# Designing a minibinder for shikimate kinase

The target is shikimate kinase from Halieaceae, possibly a single domain: MMTRPMRGRMQRPQTISLIGMPGAGKSTVGRLLAQRTGLEFVDSDQLIEARAGAGLQTIVDSRGFMALRALDEQVVLDLPLRGRVVATGGSVIYSRRALQRLHSAGPVIWLRVPLETLRARIGTAPPRGIANPPDSSLEQIHAEREPLCAEAADFSVDAGGQDPGAVVDAILAWLDASQTRPGP

The starting binder has 72 residues: MTLKEIVEKFIEAVENGEDDEVLEAIYKEFKKLAKEEGDQQAIMLMKYAFFTYLEGDDEYKDYLAELLEKLR

Here is the predicted structure of the unmutated complex.
């Protein structure tokens, strides 16, 4: 048997994507993860708002939730992914095309948070807009999105019961075990 | 069917020009068996092969070669 030398720096992926509900901590975890991996942090919600010229809630109010989903998809399809930790918009899981692109670029990691924790984090303050019908409760959105996130994710981590550093440590441990960690 | 045999089935389907639904079914079959065997590295290599193929990225060939070597 002949063993081949390991190809040096070319271990795809070079991108890490975070999915999860609004309030799951994607930006906080994403920034810290980017710092520890040497990748650049990017928040797709900020790109959505820049593209639309409006905040997420304004987009939902004026154009409807499906317009926000379309913007979320378009931003992910257009975003240069290489070398980045991507905090995705909460509705990216509704786009097959966006998910396929994220999966080809690297691991997709679900920051899972129990409903009660989400209520505590986003309860009375108006959050950024959620791309669901206006009558949807947080309970209904959570119940709808949990199986979609579970199906989309390569790895899930409990982000409701751990500080961000511990969440990042779990992600890094999983990346090391998979030997698919993005390189610089 | 073994993990290696499923990868060979995927390669044949690519070479025969099978549609994406066929390739997706083979990918899911692989993932299920590799999960039962606890082989997370194999799951990720096959995922990158499938999704880079869908994106038109020739890197899928490198992922398949690495996967076959691992499964020898």
């Amino acid at each position: 048997m002949m063993t081949r030398p390991m190809r040096g720096r070319m271990q795809r992926p070079q991108t890490i994507s975070l999915i999860g509900m609004p309030g799951a901590g994607k930006s906080t975890v994403g920034r810290l993860l980017a710092q520890r991996t040497g990748l650049e942090f990017v928040d797709s919600d900020q790109l959505i708002e820049a593209r639309a010229g409006a905040g997420l809630q304004t987009i939902v109010d004026s154009r409807g939730f499906m317009a926000l989903r379309a913007l979320d998809e378009q931003v992910v399809l257009d975003l240069p992914l290489r070398g980045r930790v991507v905090a995705t918009g909460g509705s990216v899981i509704y786009s097959r095309r966006a998910l396929q692109r994220l999966h080809s670029a690297g691991p997709v990691i679900w920051l899972r948070v129990p409903l009660e924790t989400l209520r505590a984090r986003i309860g009375t303050a108006p959050p950024r807009g959620i791309a669901n019908p206006p009558d949807s409760s947080l309970e209904q959105i959570h119940a709808e999105r949990e199986p979609l996130c579970a199906e989309a994710a390569d790895f899930s981590v409990d982000a409701g019961g751990q500080d961000p550093g511990a969440v990042v440590d779990a992600i890094l441990a999983w990346l090391d075990a998979s030997q698919t960690r993005p390189g610089p | 069917m073994t993990l290696k045999e499923i990868v060979e089935k995927f390669i044949e389907a690519v070479e025969n020009g099978e549609d994406d639904e066929v390739l997706e079914a083979i990918y899911k079959e692989f993932k299920k068996l590799a999960k039962e065997e606890g082989d997370q590295q194999a799951i990720m290599l096959m995922k990158y092969a499938f999704f880079t193929y869908l994106e038109g990225d020739d890197e899928y060939k490198d992922y398949l070669a690495e996967l076959l070597e691992k499964l020898r």

Binder helix 3 lies across target helix residues Q100, H103 and S104, loop residues G106, P107 and D154, and the region around W174. From helix 2, binder E24 forms a salt bridge with target R96. All structures and binding effects here are computed, and none is measured. Each mutant is made from the best design so far, called the working design.

## 1. K47V

Problem: Binder K47 forms a salt bridge with target D154, hydrogen-bonds to the H103 side chain and the H103 and G106 backbones, and rests against H103 and D154. What does K47V do?

Solution: Predicted affinity is far lower, and no reliable binding pose emerges. Valine is short and uncharged, so it probably cannot replace lysine's polar network. K47 stays.

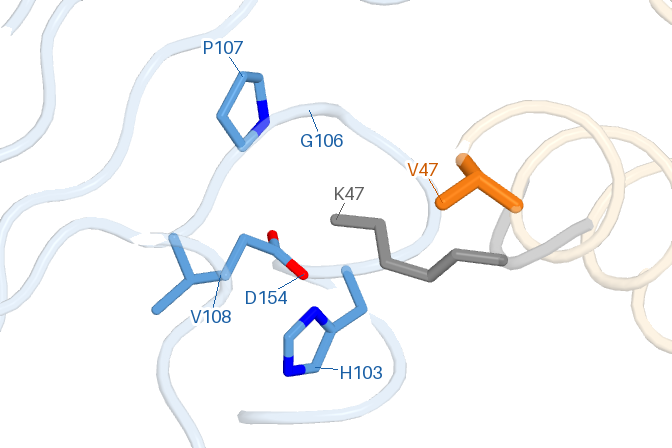
K47V overlaid on the earlier pose, with the old side chain gray, the new one orange, and target H103, G106 and D154 blue. These views use one predicted model apiece and draw its polar contacts as dashes; the text counts only contacts that most of the models share.

## 2. E66Q

Problem: Binder E66, in helix 4, has no lasting contact with the target. Does E66Q matter?

Solution: The mutant is expected to be a stronger binder and becomes the working design. Q66 lies against target R181 and hydrogen-bonds to its backbone. Unlike glutamate, the amide can donate a hydrogen bond, which may explain the gain.

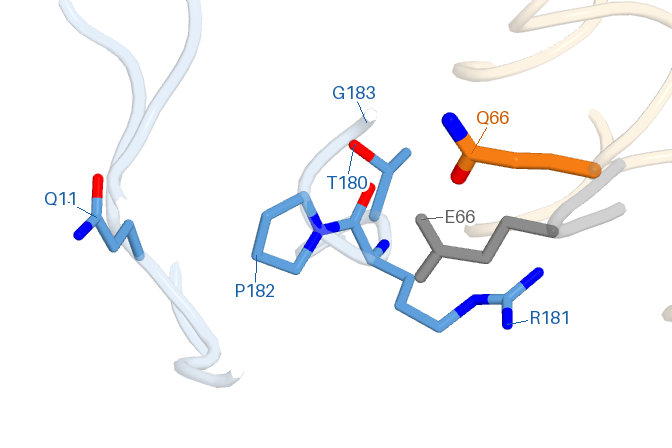
E66Q with target T180, R181 and P182.

## 3. D57P and D58E

Problem: Neither binder D57, in a loop, nor D58, in helix 4, steadily touches the target. What follows from D57P with D58E?

Solution: Predicted affinity is about the same, and neither substitution is kept. Both new residues stay out of the interface, while binder Q41 loses contact with target S178 at no evident cost.

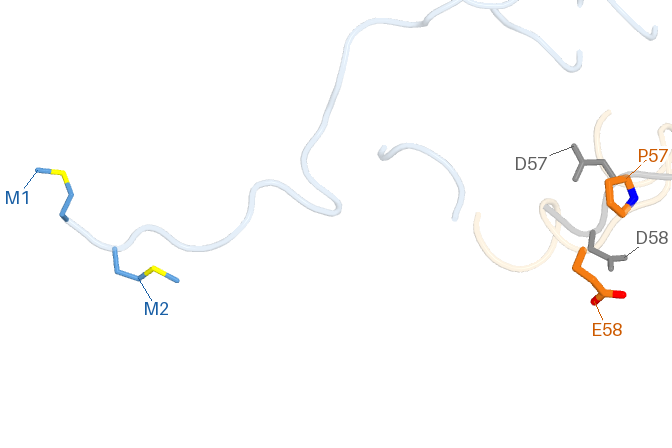
D57P and D58E with target M1 and M2.

## 4. F51A

Problem: Binder F51, in helix 3, sits against target Q100, H103 and S104. How does F51A fare?

Solution: It is computed to be highly unfavorable, leaving the binder's placement uncertain. A methyl group presumably cannot cover the surface that the ring does. F51 stays.

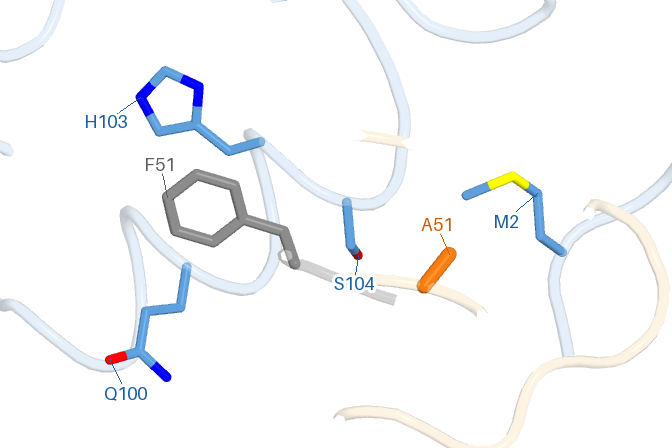
F51A overlaid on the earlier pose, with target Q100, H103 and S104.

## 5. F51E

Problem: The target residues under binder F51, namely Q100, H103 and S104, are all polar. What happens with F51E?

Solution: This mutant is expected to be a much weaker binder, has no dependable pose, and is dropped. Polar residues can still offer a packing surface, and this one seems to suit a broad ring better than a charge that is costly to bury.

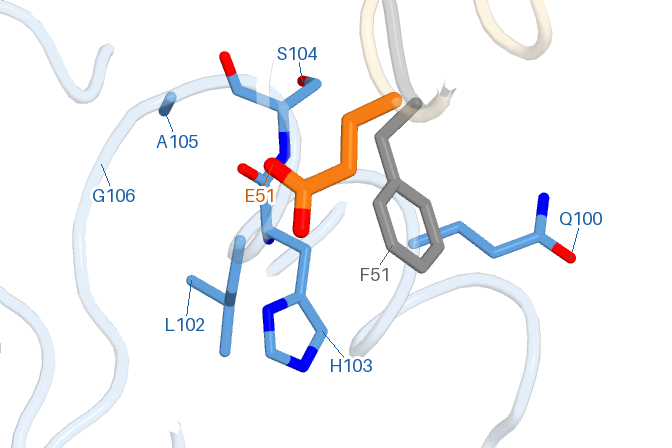
F51E overlaid on the earlier pose, with target Q100, H103 and S104.

## 6. E37Q and F51Y

Problem: Binder E37, in helix 2, has no stable target partner, while F51 covers target Q100, H103 and S104. What do E37Q and F51Y do together?

Solution: Predicted affinity is higher, and both join E66Q in the working design. Y51 keeps the ring's contacts, and Q37 stays off the target. Binder E55 gains a hydrogen bond to target Q100, while binder Q41 leaves target S178. Tyrosine may suit this polar surface by combining a ring with a hydroxyl, but neither substitution can be credited alone.

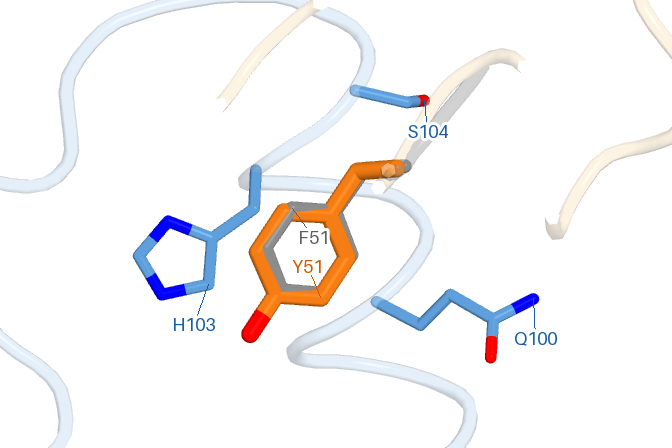
F51Y with target Q100, H103 and S104.

## 7. K47P and E55Y

Problem: In binder helix 3, K47 engages target H103, G106 and D154, and E55 hydrogen-bonds to target Q100. What is the effect of K47P with E55Y?

Solution: The pair is computed to be very unfavorable and is discarded. No trustworthy pose is found. Proline removes lysine's charged tip and tends to break helices, a likely cause, though E55Y may contribute.

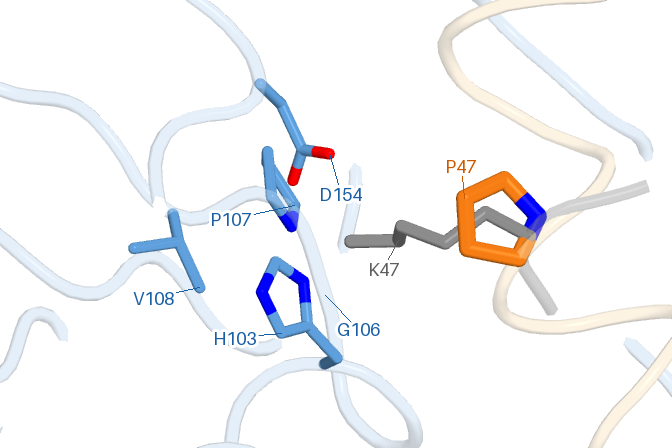
K47P overlaid on the earlier pose, with target H103, G106 and D154.

## 8. E55D

Problem: E55D shortens the binder side chain that hydrogen-bonds to target Q100 and preserves its charge. How does the design respond?

Solution: Predicted affinity is lower, so E55 stays. D55 bonds to target S104 instead, and binder T52 loses its packing there. Glutamate's extra reach appears to matter, since charge alone does not preserve the arrangement.

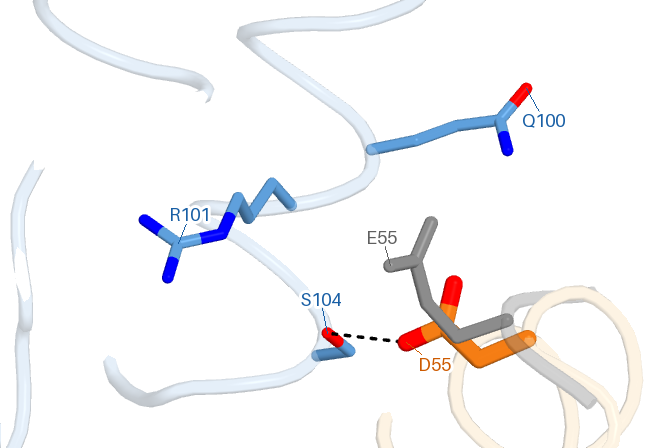
E55D with target Q100, R101 and S104.

## 9. D19S and Q41K

Problem: Binder loop residue D19 makes no persistent target contact, while Q41, in helix 3, hydrogen-bonds to the backbone of target Q179. What comes of D19S with Q41K?

Solution: The pair is computed to be roughly neutral and is not adopted. S19 stays off the target, and K41 trades the hydrogen bond for packing against S178 and Q179. Binder D62 leaves target P184 and binder Q66 leaves target R181, suggesting that these contacts are dispensable here.

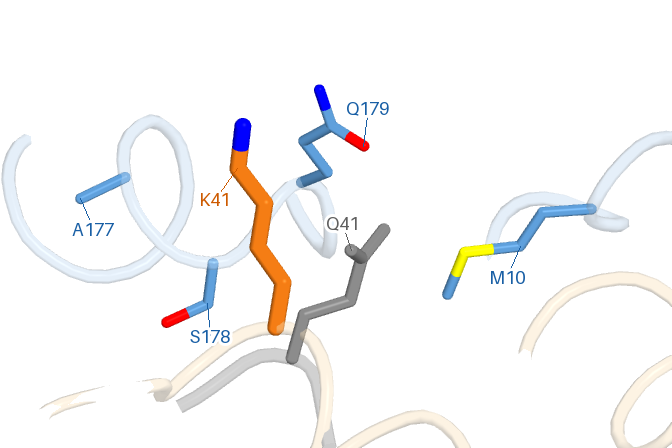
Q41K with target M10, S178 and Q179.

## 10. Q41K

Problem: Binder Q41 bonds to the target Q179 backbone. What does Q41K do alone?

Solution: Predicted affinity is essentially unchanged, and Q41 stays. K41 rests against Q179. Binder Y48 and D62 lose contact with target T180 and P184, respectively. Binder Q66 again loses its hydrogen bond, so that bond may not fully explain the earlier gain from E66Q.

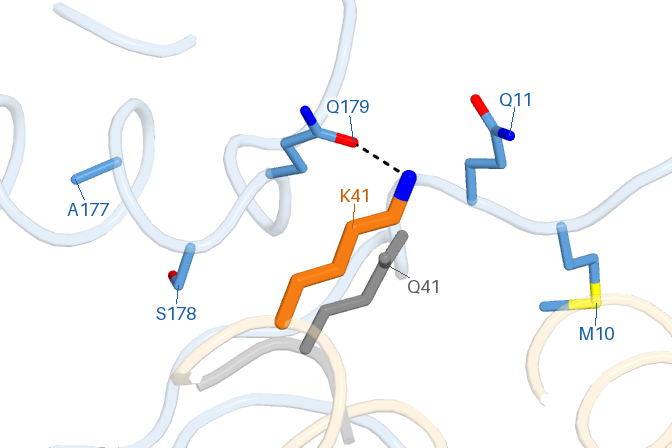
Q41K with target Q11, S178 and Q179.

## 11. Q41K and D57P

Problem: Q41K replaces the binder's link to the target Q179 backbone, and D57P alters a loop residue outside the interface. How do they combine?

Solution: The mutant is expected to be a far weaker binder and is set aside. K41 still touches Q179, but the binder shifts, separating its L45, E55 and D62 from target T180, Q100 and P184, respectively. Each substitution appears in an earlier neutral mutant, so their effects may depend on context. The local contacts do not explain why.

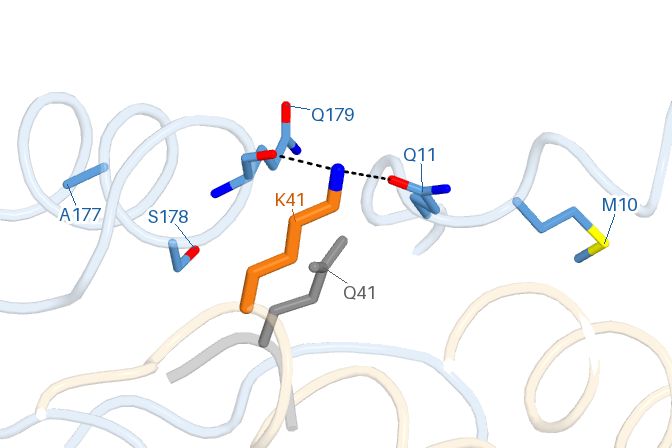
Q41K with target M10, A177, S178 and Q179.

## 12. D62Y and E69D

Problem: In binder helix 4, D62 touches target P184, and E69 forms a salt bridge with target R181. What do D62Y and E69D change?

Solution: Predicted affinity hardly moves, and the working design stands. Y62 spreads over target G183 and P184, while D69 pairs with target R7 instead. The target's chain ends may be flexible enough to offer equivalent arrangements.

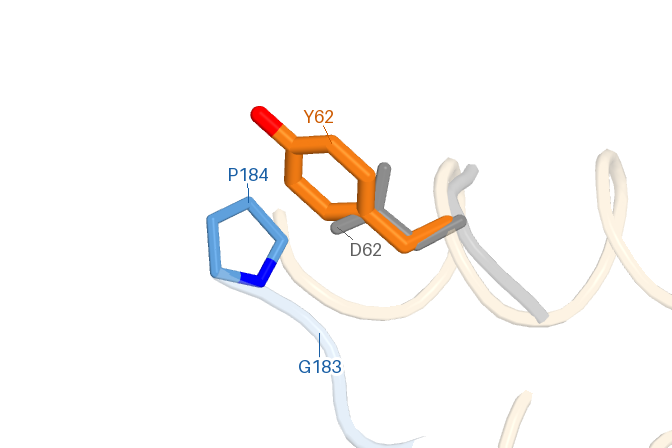
D62Y with target G183 and P184.

## 13. Q41L and D62N

Problem: Binder Q41 bonds to the target Q179 backbone, and binder D62 meets target P184. How does Q41L with D62N fare?

Solution: The pair is computed to be unfavorable and is not kept. L41 only grazes target M10 and S178, and N62 has no steady partner. The pose moves, parting binder L45 from target T180 and binder Q66 from target R181. Leucine may fit this polar edge less well than glutamine or lysine, but D62N could share responsibility.

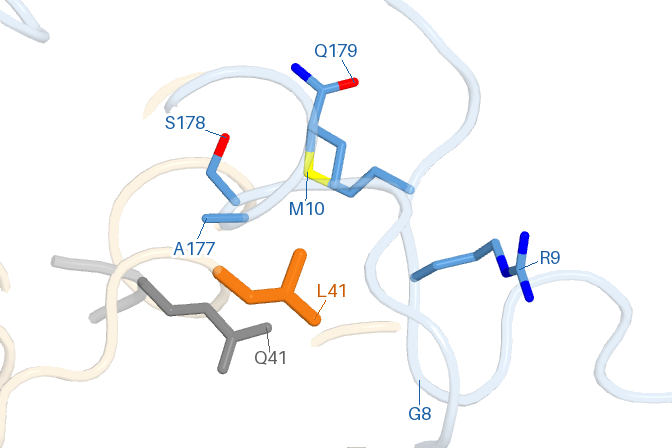
Q41L with target M10, S178 and Q179.

## 14. D58E

Problem: Binder D58, in helix 4, has no regular contact with the target. What does D58E do by itself?

Solution: The mutant is expected to bind about equally well, and D58 stays. E58 also finds no partner, so the added length probably just extends into solvent.

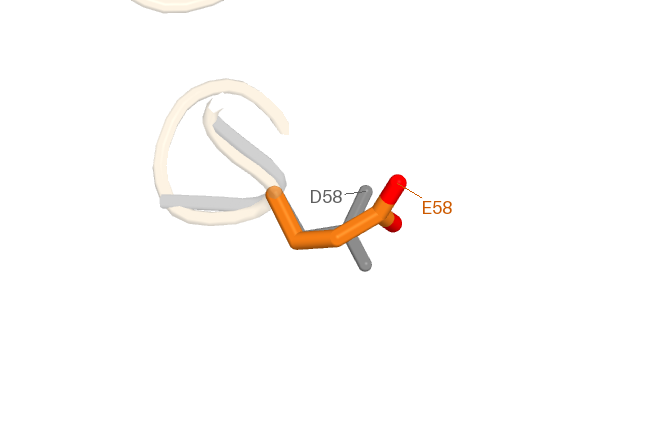
D58E, with no target residue near enough to draw.

## 15. K47N and Q66S

Problem: Binder K47 ties together target H103, G106 and D154, while binder Q66 engages target R181. What happens with the polar substitutions K47N and Q66S?

Solution: Predicted affinity is much lower, and both are rejected. N47 makes only a hydrogen bond to D154, and S66 falls out of contact. In a shifted pose, binder K28 and K31 form salt bridges with target E151 and D154, but binder Y48, T52 and L54 lose packing against target T180, S104 and Q100. Asparagine lacks lysine's reach and charge, a plausible cause, although Q66S may add to the loss.

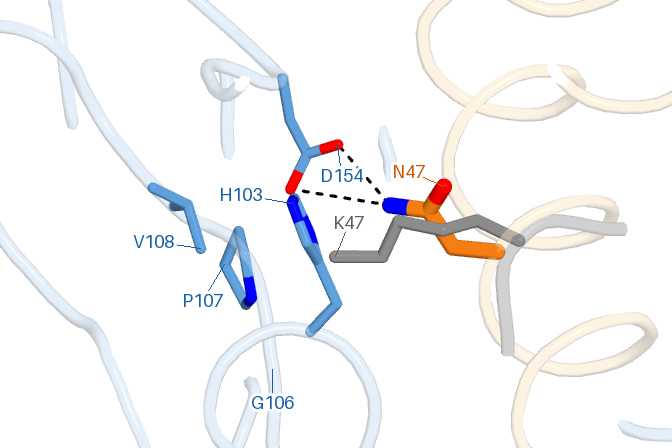
K47N with target H103, G106 and D154.

## 16. Y51S and E55N

Problem: Binder Y51 lies over target Q100, H103 and S104, and binder E55 bonds to Q100. What results from Y51S with E55N?

Solution: The combination is computed to be strongly unfavorable and is not carried forward. S51 touches H103 and S104 but misses Q100. N55 bonds to S104, which binder T52 no longer contacts. The pattern echoes F51A and E55D, so both shortened side chains may contribute.

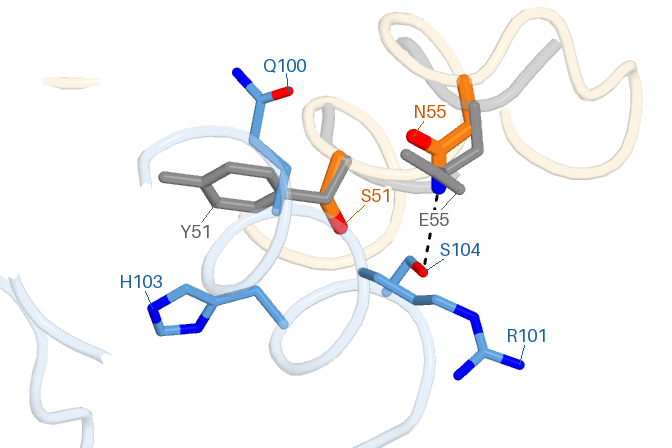
Y51S and E55N with target Q100, H103 and S104.

## The final design

The best design is mutant 6, which carries E37Q, F51Y and E66Q and has far higher predicted affinity than the starting binder.

Its sequence is: MTLKEIVEKFIEAVENGEDDEVLEAIYKEFKKLAKEQGDQQAIMLMKYAFYTYLEGDDEYKDYLAQLLEKLR

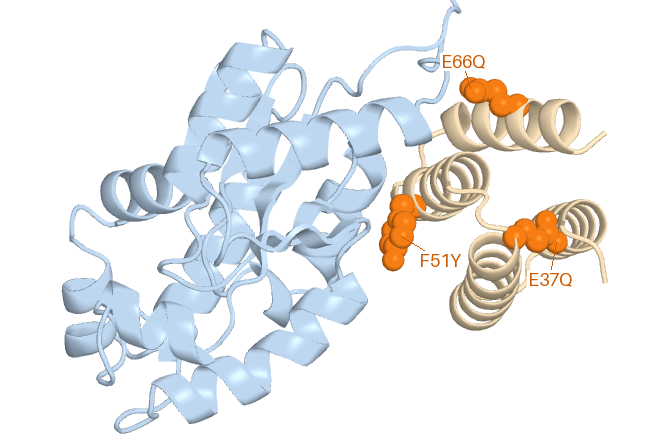
The final complex, with the target pale blue, the binder pale orange, and side chains that differ from the start as orange spheres.

## What this target wants

The predictions favor an interface carried by binder helix 3, and the final one is modelled with confidence. At position 47 they favor lysine, whose long, positive side chain reaches target D154 and the H103 and G106 backbones. Position 51 suits an aromatic ring over target Q100, H103 and S104, and position 55 suits glutamate, long enough to bond to Q100. Binder Q40 and M44 lie against target W174, and binder E24 pairs with target R96, but these positions are untested.

Toward the target's C-terminal tail, the predictions favor glutamine over glutamate at binder position 66, though individual contacts there seem exchangeable. Position 41 accepts glutamine or, in some contexts, lysine.

The computed results argue against replacing binder K47, putting a small or acidic residue at 51, shortening E55, or pairing Q41K with D57P or Q41L with D62N.